A Minibinder and Its Variants Against a Streptomyces HPF/RaiA Protein

The starting design is a helical, 86-residue minibinder that lies across the strands of its target, an HPF/RaiA family ribosome-associated protein from Streptomyces. All structures here are predicted, and every binding outcome is inferred from them rather than measured.

Target sequence: MTSDKAQATPTVRLRSDGPVDKDTLDYARAKVDAVVSRPGLPAVTGEVRIVRAARHAEHPWLATADLRVGGHQVVVLAEEATGREVVDKLQDRLRRQTDKAAHAWDDGHRAAAPPWRGGRQSA

Starting design: SAMLEIKALLKRLAELIPRAGDKEVRFEILTVIYEIYLVVRANPKEKEKLKKEVIKTAKKILSKTPKSNEFGREILLVLIDSMEGL

In silico complex, binder last:
């Protein structure tokens, strides 16, 4: 396999700290990509980290996103008892925040355009 | 005590927020926010007192955080909203 650079360099990097299993990382990759690749979003760059902290038995899973969506900073933090739960919560929060950022970006690029109807931004 | 631990975490947060231009500092800020959540949750008898201290201090830090520090302002608002939801 020659690696085209496309398979080695996603625009949103995924990192892990601690004992994070491959299945959780694959799940996180899929869920993050499902959000950031949606049509209508400006370019999304940055980093997601999945952390399993041994010292916090109740909610040892931490997920963070530190992203730029177009020209806007998007910050997400989630913590949960399991890897699947933390990724689901990260995805839900990321979807909401990227929708907000996309709306702000559209308003900045839509000079003199009619006001948006609520349907597209009401997710 | 839990209050002393919260005050130490908030002091650290205040020191980090002005340096949020650095990616690794931003991750440390997120880690401190996570630790604050855990301390408040682990101390249900003091929860309302701890929440009030976190919110008060986060608002004070926010009032000193310039608009150009987008990350710092955003994460402080997240912290405040999260405490109000606990």
């Amino acid at each position: 396999m020659t690696s085209d650079k496309a398979q080695a360099t996603p625009t949103v990097r995924l990192r892990s700290d601690g004992p994070v299993d491959k299945d959780t990382l694959d799940y996180a990759r899929a869920k993050v990509d499902a959000v950031v690749s949606r049509p209508g979003l400006p370019a999304v760059t940055g980093e997601v980290r999945i952390v399993r902290a041994a010292r916090h038995a109740e909610h040892p899973w931490l997920a963070t996103a530190d992203l730029r969506v177009g020209g806007h900073q998007v910050v997400v933090l989630a913590e949960e008892a399991t890897g699947r739960e933390v990724v689901d919560k990260l995805q839900d929060r990321l979807r909401r925040q990227t929708d907000k950022a996309a709306h702000a970006w559209d308003d900045g690029h839509r000079a003199a355009a009619p006001p948006w109807r609520g349907g597209r931004q009401s997710a | 005590s839990a209050m002393l631990e919260i005050k130490a975490l908030l002091k650290r947060l205040a020191e980090l927020i002005p340096r949020a231009g650095d990616k690794e500092v931003r991750f440390e800020i997120l880690t401190v926010i996570y630790e604050i959540y855990l301390v408040v949750r682990a101390n249900p008898k003091e929860k309302e007192k701890l929440k009030k201290e976190v919110i008060k201090t986060a608002k004070k830090i926010l009032s000193k955080t310039p608009k150009s520090n987008e990350f710092g302002r955003e994460i402080l608002l997240v912290l405040i909203d999260s405490m109000e939801g606990l």

The binder's second helix supplies most contacts, with Phe27, Leu30, Ile33, Tyr34 and Tyr37 resting on the strands. Its salt bridges include Arg26 to target Asp66 and Arg41 to target Glu79. From the fourth helix, Phe71 and Glu74 meet target Val75. Each variant mutates the working design, meaning the best binder so far, and is compared with it.

1. For arginine 26 to lysine, the predicted outcome is a large loss of affinity. Arg26 lies against target Asp66 and pairs with its charge, whereas the variant cannot be placed reliably. Since lysine is also positive, arginine's reach or broad guanidinium group probably matters.

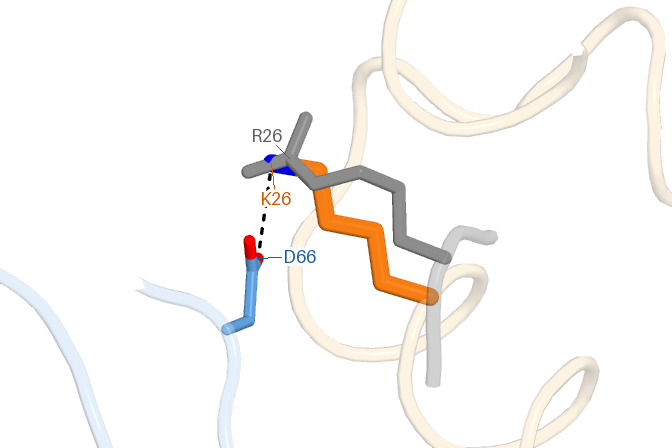
Arginine 26 to lysine beside target Asp66, with the old side chain gray, the new one orange and target residues blue. Each close-up shows one of several predicted models, with close polar atoms joined by dashes; the text goes by what most predictions agree on, which may be fewer bonds.

2. The tyrosine 34 to histidine variant is predicted to bind far worse. Tyr34 hydrogen-bonds to the backbone of target His59 and contacts Leu62 and Glu79. Histidine, probably too short for that bond, meets target Val51 and Leu62 in a shifted pose, and binder Glu24 loses its salt bridges.

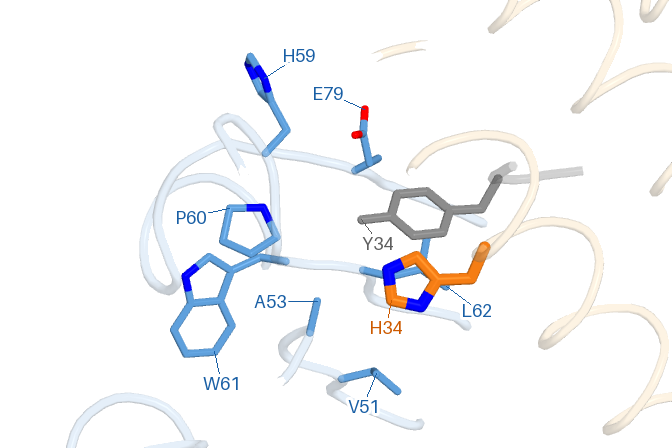
Tyrosine 34 to histidine, with target Val51, His59, Leu62 and Glu79.

3. Once isoleucine 33 is changed to phenylalanine, the modelled interaction is severely undermined. Both side chains touch target Leu77, but binder Tyr37 now loses its contact there. The bulkier ring may disturb neighbouring packing.

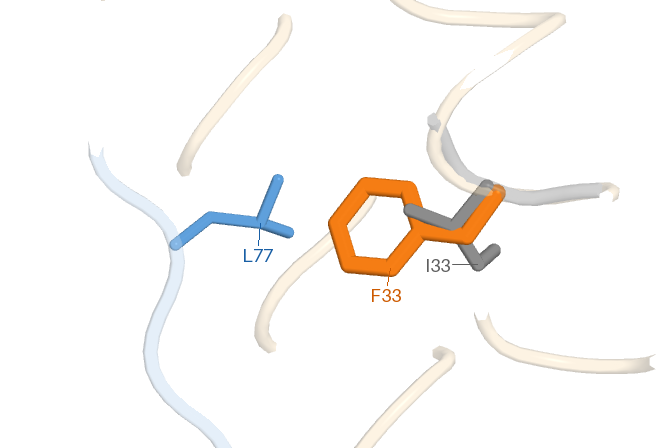
Isoleucine 33 to phenylalanine at target Leu77, with the old binder overlaid on the new pose.

4. Against the working design, the leucine 38 to glutamine variant is computed to bind tighter. On the second helix, Leu38 only grazes target His59, while glutamine hydrogen-bonds to target Glu79. Binder Arg41 gains contact with target Glu58, although binder Glu35 loses its bridge to target Arg55. Leucine may simply fit poorly beside this loop. Gln38 is carried forward.

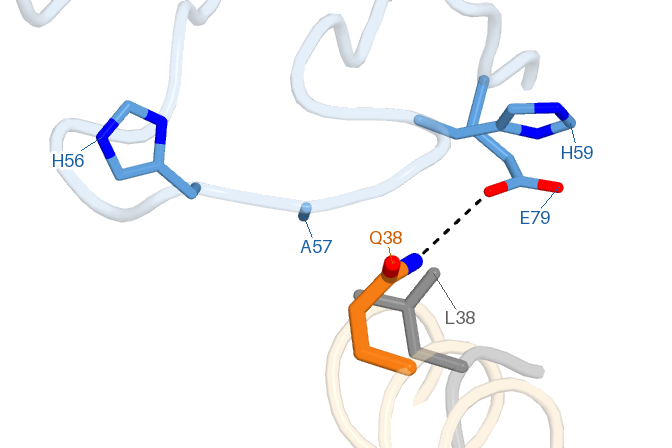
Leucine 38 to glutamine, with target His56, Ala57, His59 and Glu79.

5. With tyrosine 37 to isoleucine, binding is expected to be favoured. Tyrosine contacts target Leu77 and Glu79, and isoleucine only Glu79. Binder Leu30 also leaves target Leu77, but binder Arg41 gains a hydrogen bond to target His59, suggesting that a smaller neighbour lets it settle. Ile37 joins the working design.

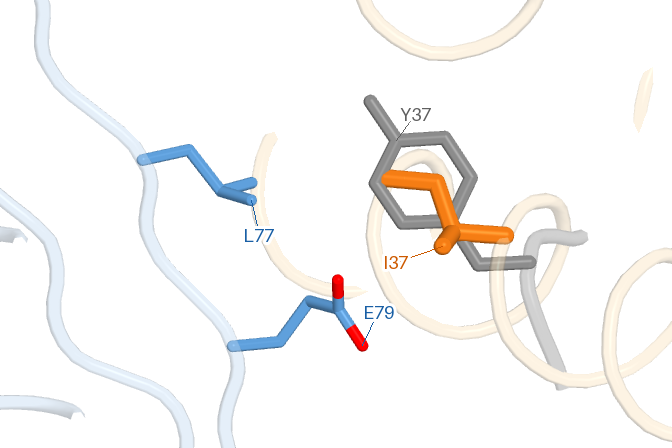
Tyrosine 37 to isoleucine, with target Leu77 and Glu79.

6. Leucine 77 to asparagine, in the binder's fourth helix, produces roughly equivalent predicted binding. Neither residue keeps a lasting contact with the target, which probably explains the tolerance. Leucine stays.

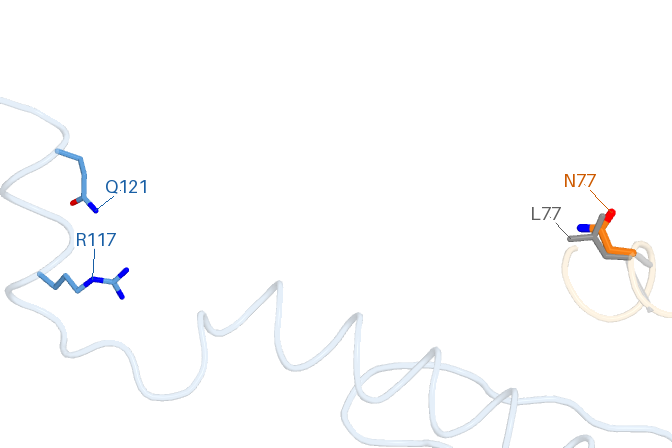
Binder leucine 77 to asparagine, with target Arg117 and Gln121.

7. For glutamate 74 to phenylalanine, the prediction is a loss of affinity. Glutamate rests on target Val75, whereas the ring finds no stable partner. Binder Glu70 loses its bridge to target Arg68, and binder Ile37 its contact with target Glu79. These losses may outweigh the return of binder Leu30 to target Leu77.

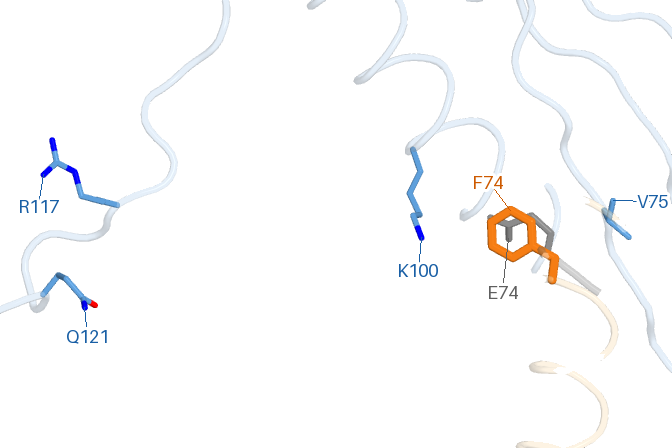
Glutamate 74 to phenylalanine, with target Val75, Lys100, Arg117 and Gln121.

8. The arginine 41 to asparagine variant is expected to bind much worse. Arg41 lies against target Glu58 and His59, hydrogen-bonds to the latter and forms a salt bridge with Glu79. Short, neutral asparagine keeps none of these contacts, apparently removing an anchor to both loop and strand.

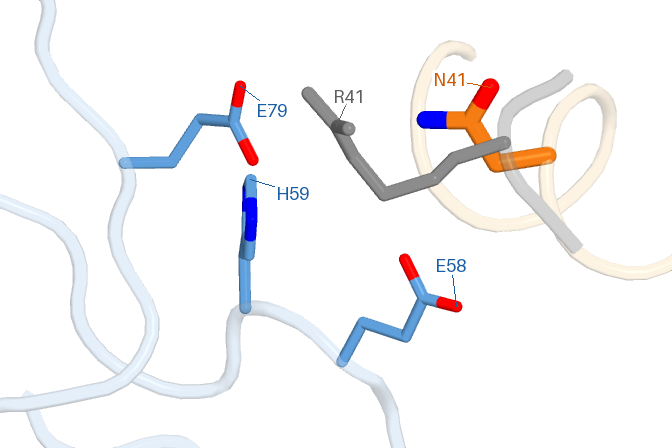
Arginine 41 to asparagine, with target Glu58, His59 and Glu79.

9. Once glutamate 74 to lysine and isoleucine 75 to alanine are introduced together, the modelled interaction is strengthened. Lys74 keeps the contact with target Val75 and adds Gln73, while binder position 75 only brushes the target in either form. Binder Phe27 gains contacts with target Glu47 and Thr64, although binder Arg41 leaves target Glu58. Neither mutation can be credited alone, and both are carried forward.

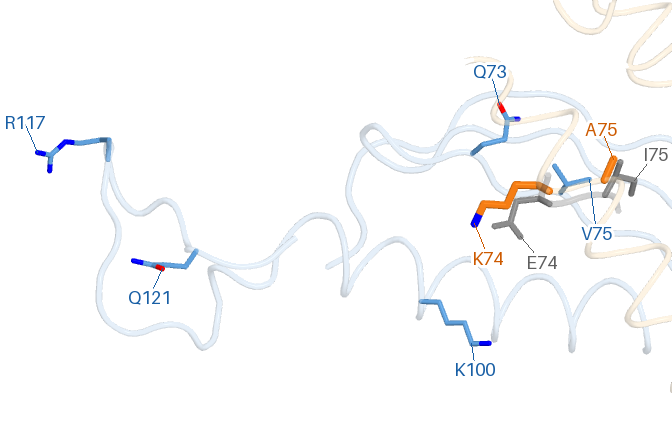
Glutamate 74 to lysine and isoleucine 75 to alanine, with target residues including Gln73 and Val75.

10. Relative to the working design, the lysine 74 to arginine variant is predicted to bind about the same. Both long, positive side chains lie along target Gln73 and Val75, so they appear interchangeable. Lysine is retained.

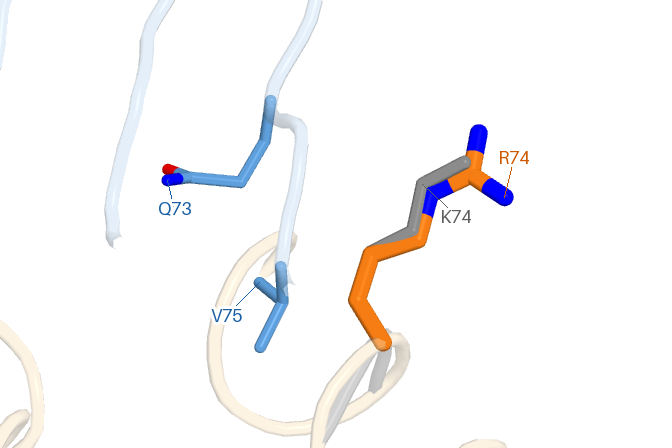
Lysine 74 to arginine, with target Gln73 and Val75.

11. With isoleucine 37 to valine, binding is expected to be essentially unaffected. Valine preserves the contact with target Glu79, and binder Arg41 regains target Glu58. Either compact, branched residue seems sufficient, and isoleucine stays.

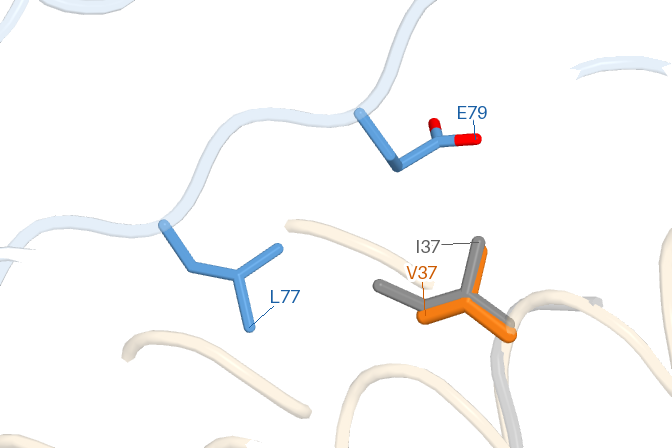
Isoleucine 37 to valine, with target Leu77 and Glu79.

12. Glutamate 24 to tryptophan, early in the second helix, produces comparable computed binding. The salt bridge to target Arg49 disappears and tryptophan makes no steady replacement contact, suggesting that this bridge is dispensable. Glutamate is kept.

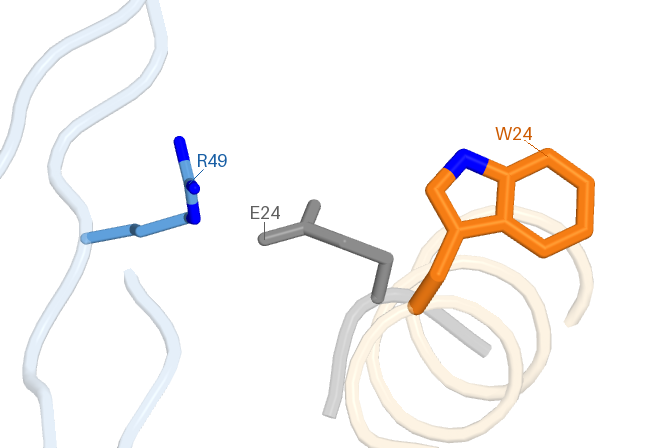
Glutamate 24 to tryptophan, with target Arg49.

13. For phenylalanine 27 to valine with lysine 74 to glutamine, the predicted outcome is little change in affinity. Phe27 covers target Glu47, Arg49, Thr64 and Asp66, whereas valine reaches only Arg49. Gln74 keeps target Val75 but loses Gln73. The contacts do not explain why these losses are tolerated. Neither mutation is adopted.

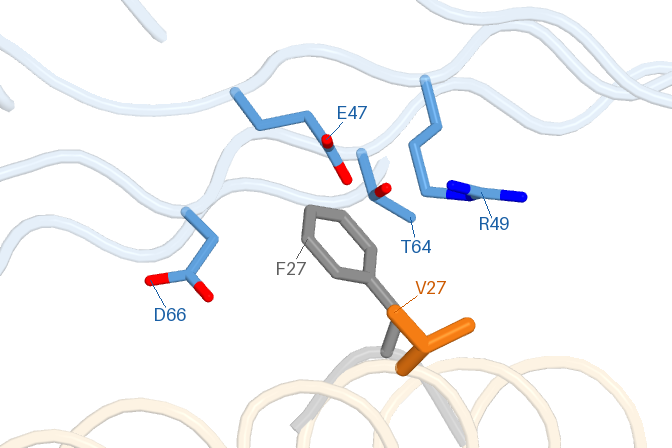
Phenylalanine 27 to valine, with target Glu47, Arg49, Thr64 and Asp66.

14. The glutamine 38 to isoleucine variant is predicted to bind about equally well. Isoleucine trades the hydrogen bond to target Glu79 for packing against Ala57 in the target loop. That bond therefore seems optional, and may not explain glutamine's advantage over leucine. Glutamine remains.

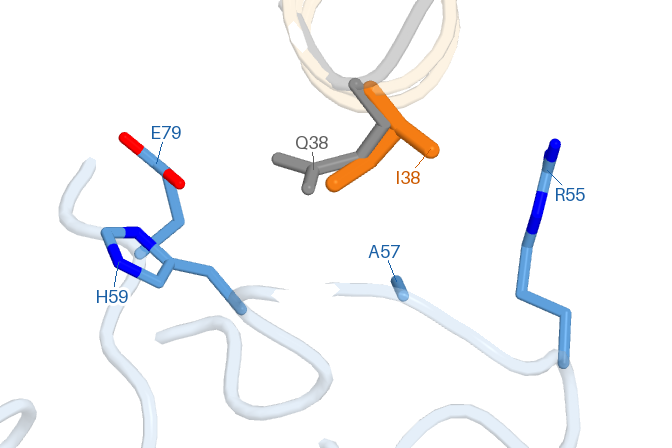
Glutamine 38 to isoleucine, with target Arg55, Ala57, His59 and Glu79.

15. Once aspartate 22 is changed to asparagine, the modelled interaction is preserved. This binder loop position has no lasting target contact in either form. A new hydrogen bond from binder Lys74 to the backbone of target Gln73 brings no evident benefit, and aspartate stays.

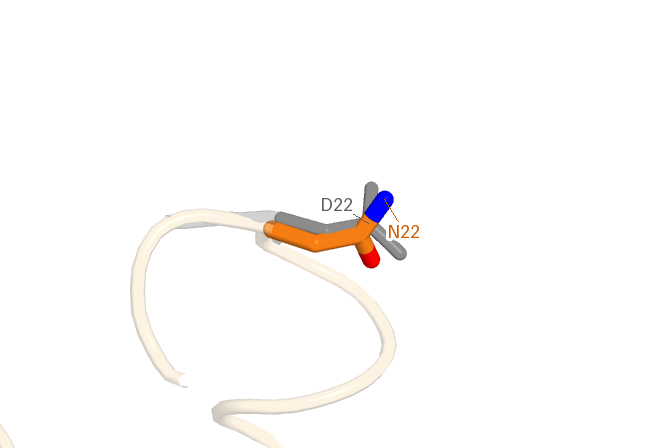
Aspartate 22 to asparagine, with no target residue near enough to draw.

16. Against the working design, the variant combining glutamate 24 to aspartate and arginine 41 to glycine is computed to bind far more weakly. The original residues bridge to target Arg49 and Glu79 respectively, and the variant has no dependable pose. Variants 8 and 12 point to the loss of Arg41 as the likelier cause, although this pair does not isolate it.

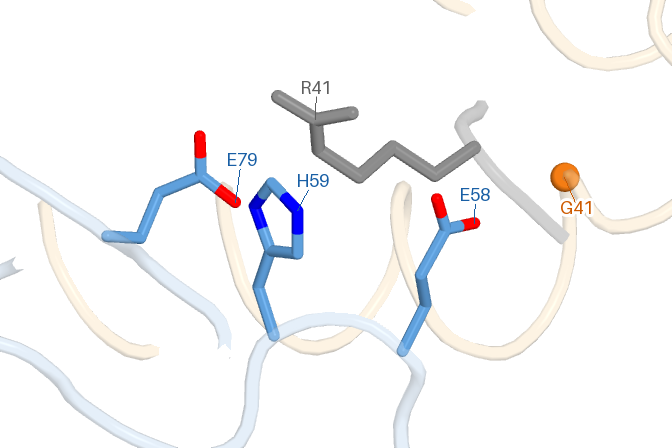
Arginine 41 to glycine, with target Glu58, His59 and Glu79 and the variant overlaid on the earlier pose.

17. With leucine 30 to histidine and glutamine 38 to isoleucine, binding is expected to be largely unaffected. His30 keeps leucine's contacts with target Thr64 and Val75 and adds Ala65. Ile38 exchanges the bond to target Glu79 for contacts with Ala57 and His59, while binder Phe27 loses target Glu47 and Thr64. Gains and losses may balance, and the pair is not adopted.

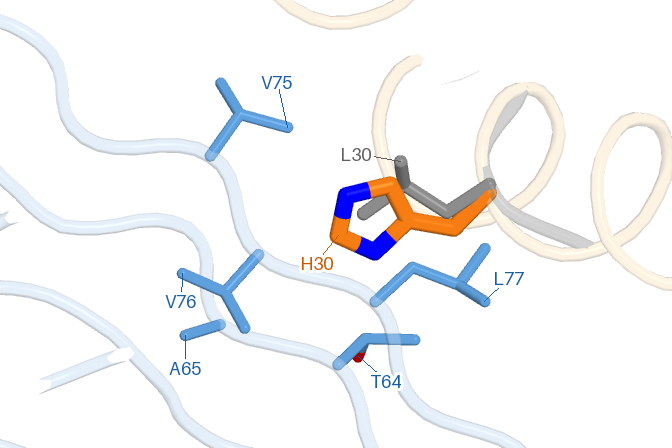
Leucine 30 to histidine, with target residues including Thr64, Ala65 and Val75.

18. Glutamate 70 to glycine, in the fourth helix, produces much the same predicted binding. Glycine gives up the salt bridge to target Arg68 and scarcely reaches target Gln73, so these contacts appear to contribute little. Glutamate is retained.

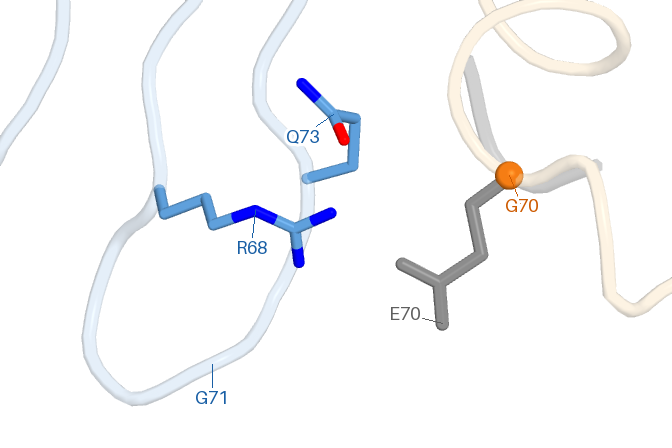
Glutamate 70 to glycine, with target Arg68, Gly71 and Gln73.

The best design overall is variant 9, which carries Gln38, Ile37, Lys74 and Ala75. Its interface is modelled with confidence, and it is predicted to bind far better than the starting design.

Final design: SAMLEIKALLKRLAELIPRAGDKEVRFEILTVIYEIIQVVRANPKEKEKLKKEVIKTAKKILSKTPKSNEFGRKALLVLIDSMEGL

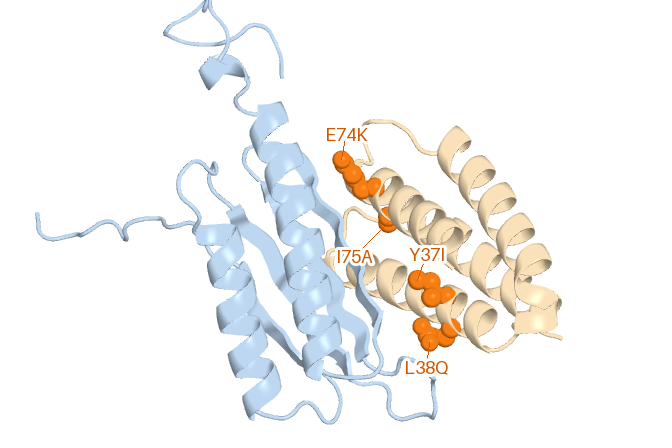
The final complex, with the target pale blue, the binder pale orange and side chains that differ from the start as orange spheres.

The predictions favour a binder helix anchored by arginines at 26 and 41, facing target Asp66 and Glu79, with a tyrosine at 34 reaching the backbone of target His59. Between the arginines, they prefer compact, branched side chains at 33 and 37: isoleucine at the first, and isoleucine or valine at the second. Glutamine or isoleucine serves at 38. On the fourth helix, they favour lysine or arginine at 74 against target Gln73 and Val75, together with alanine at 75.

Binder positions 22, 24, 70 and 77 each tolerate a single substitution, and 27 and 30 tolerate changes made within pairs. The predictions argue against shortening the anchors, even with lysine at 26, and against aromatic rings at 33, 37 or 74.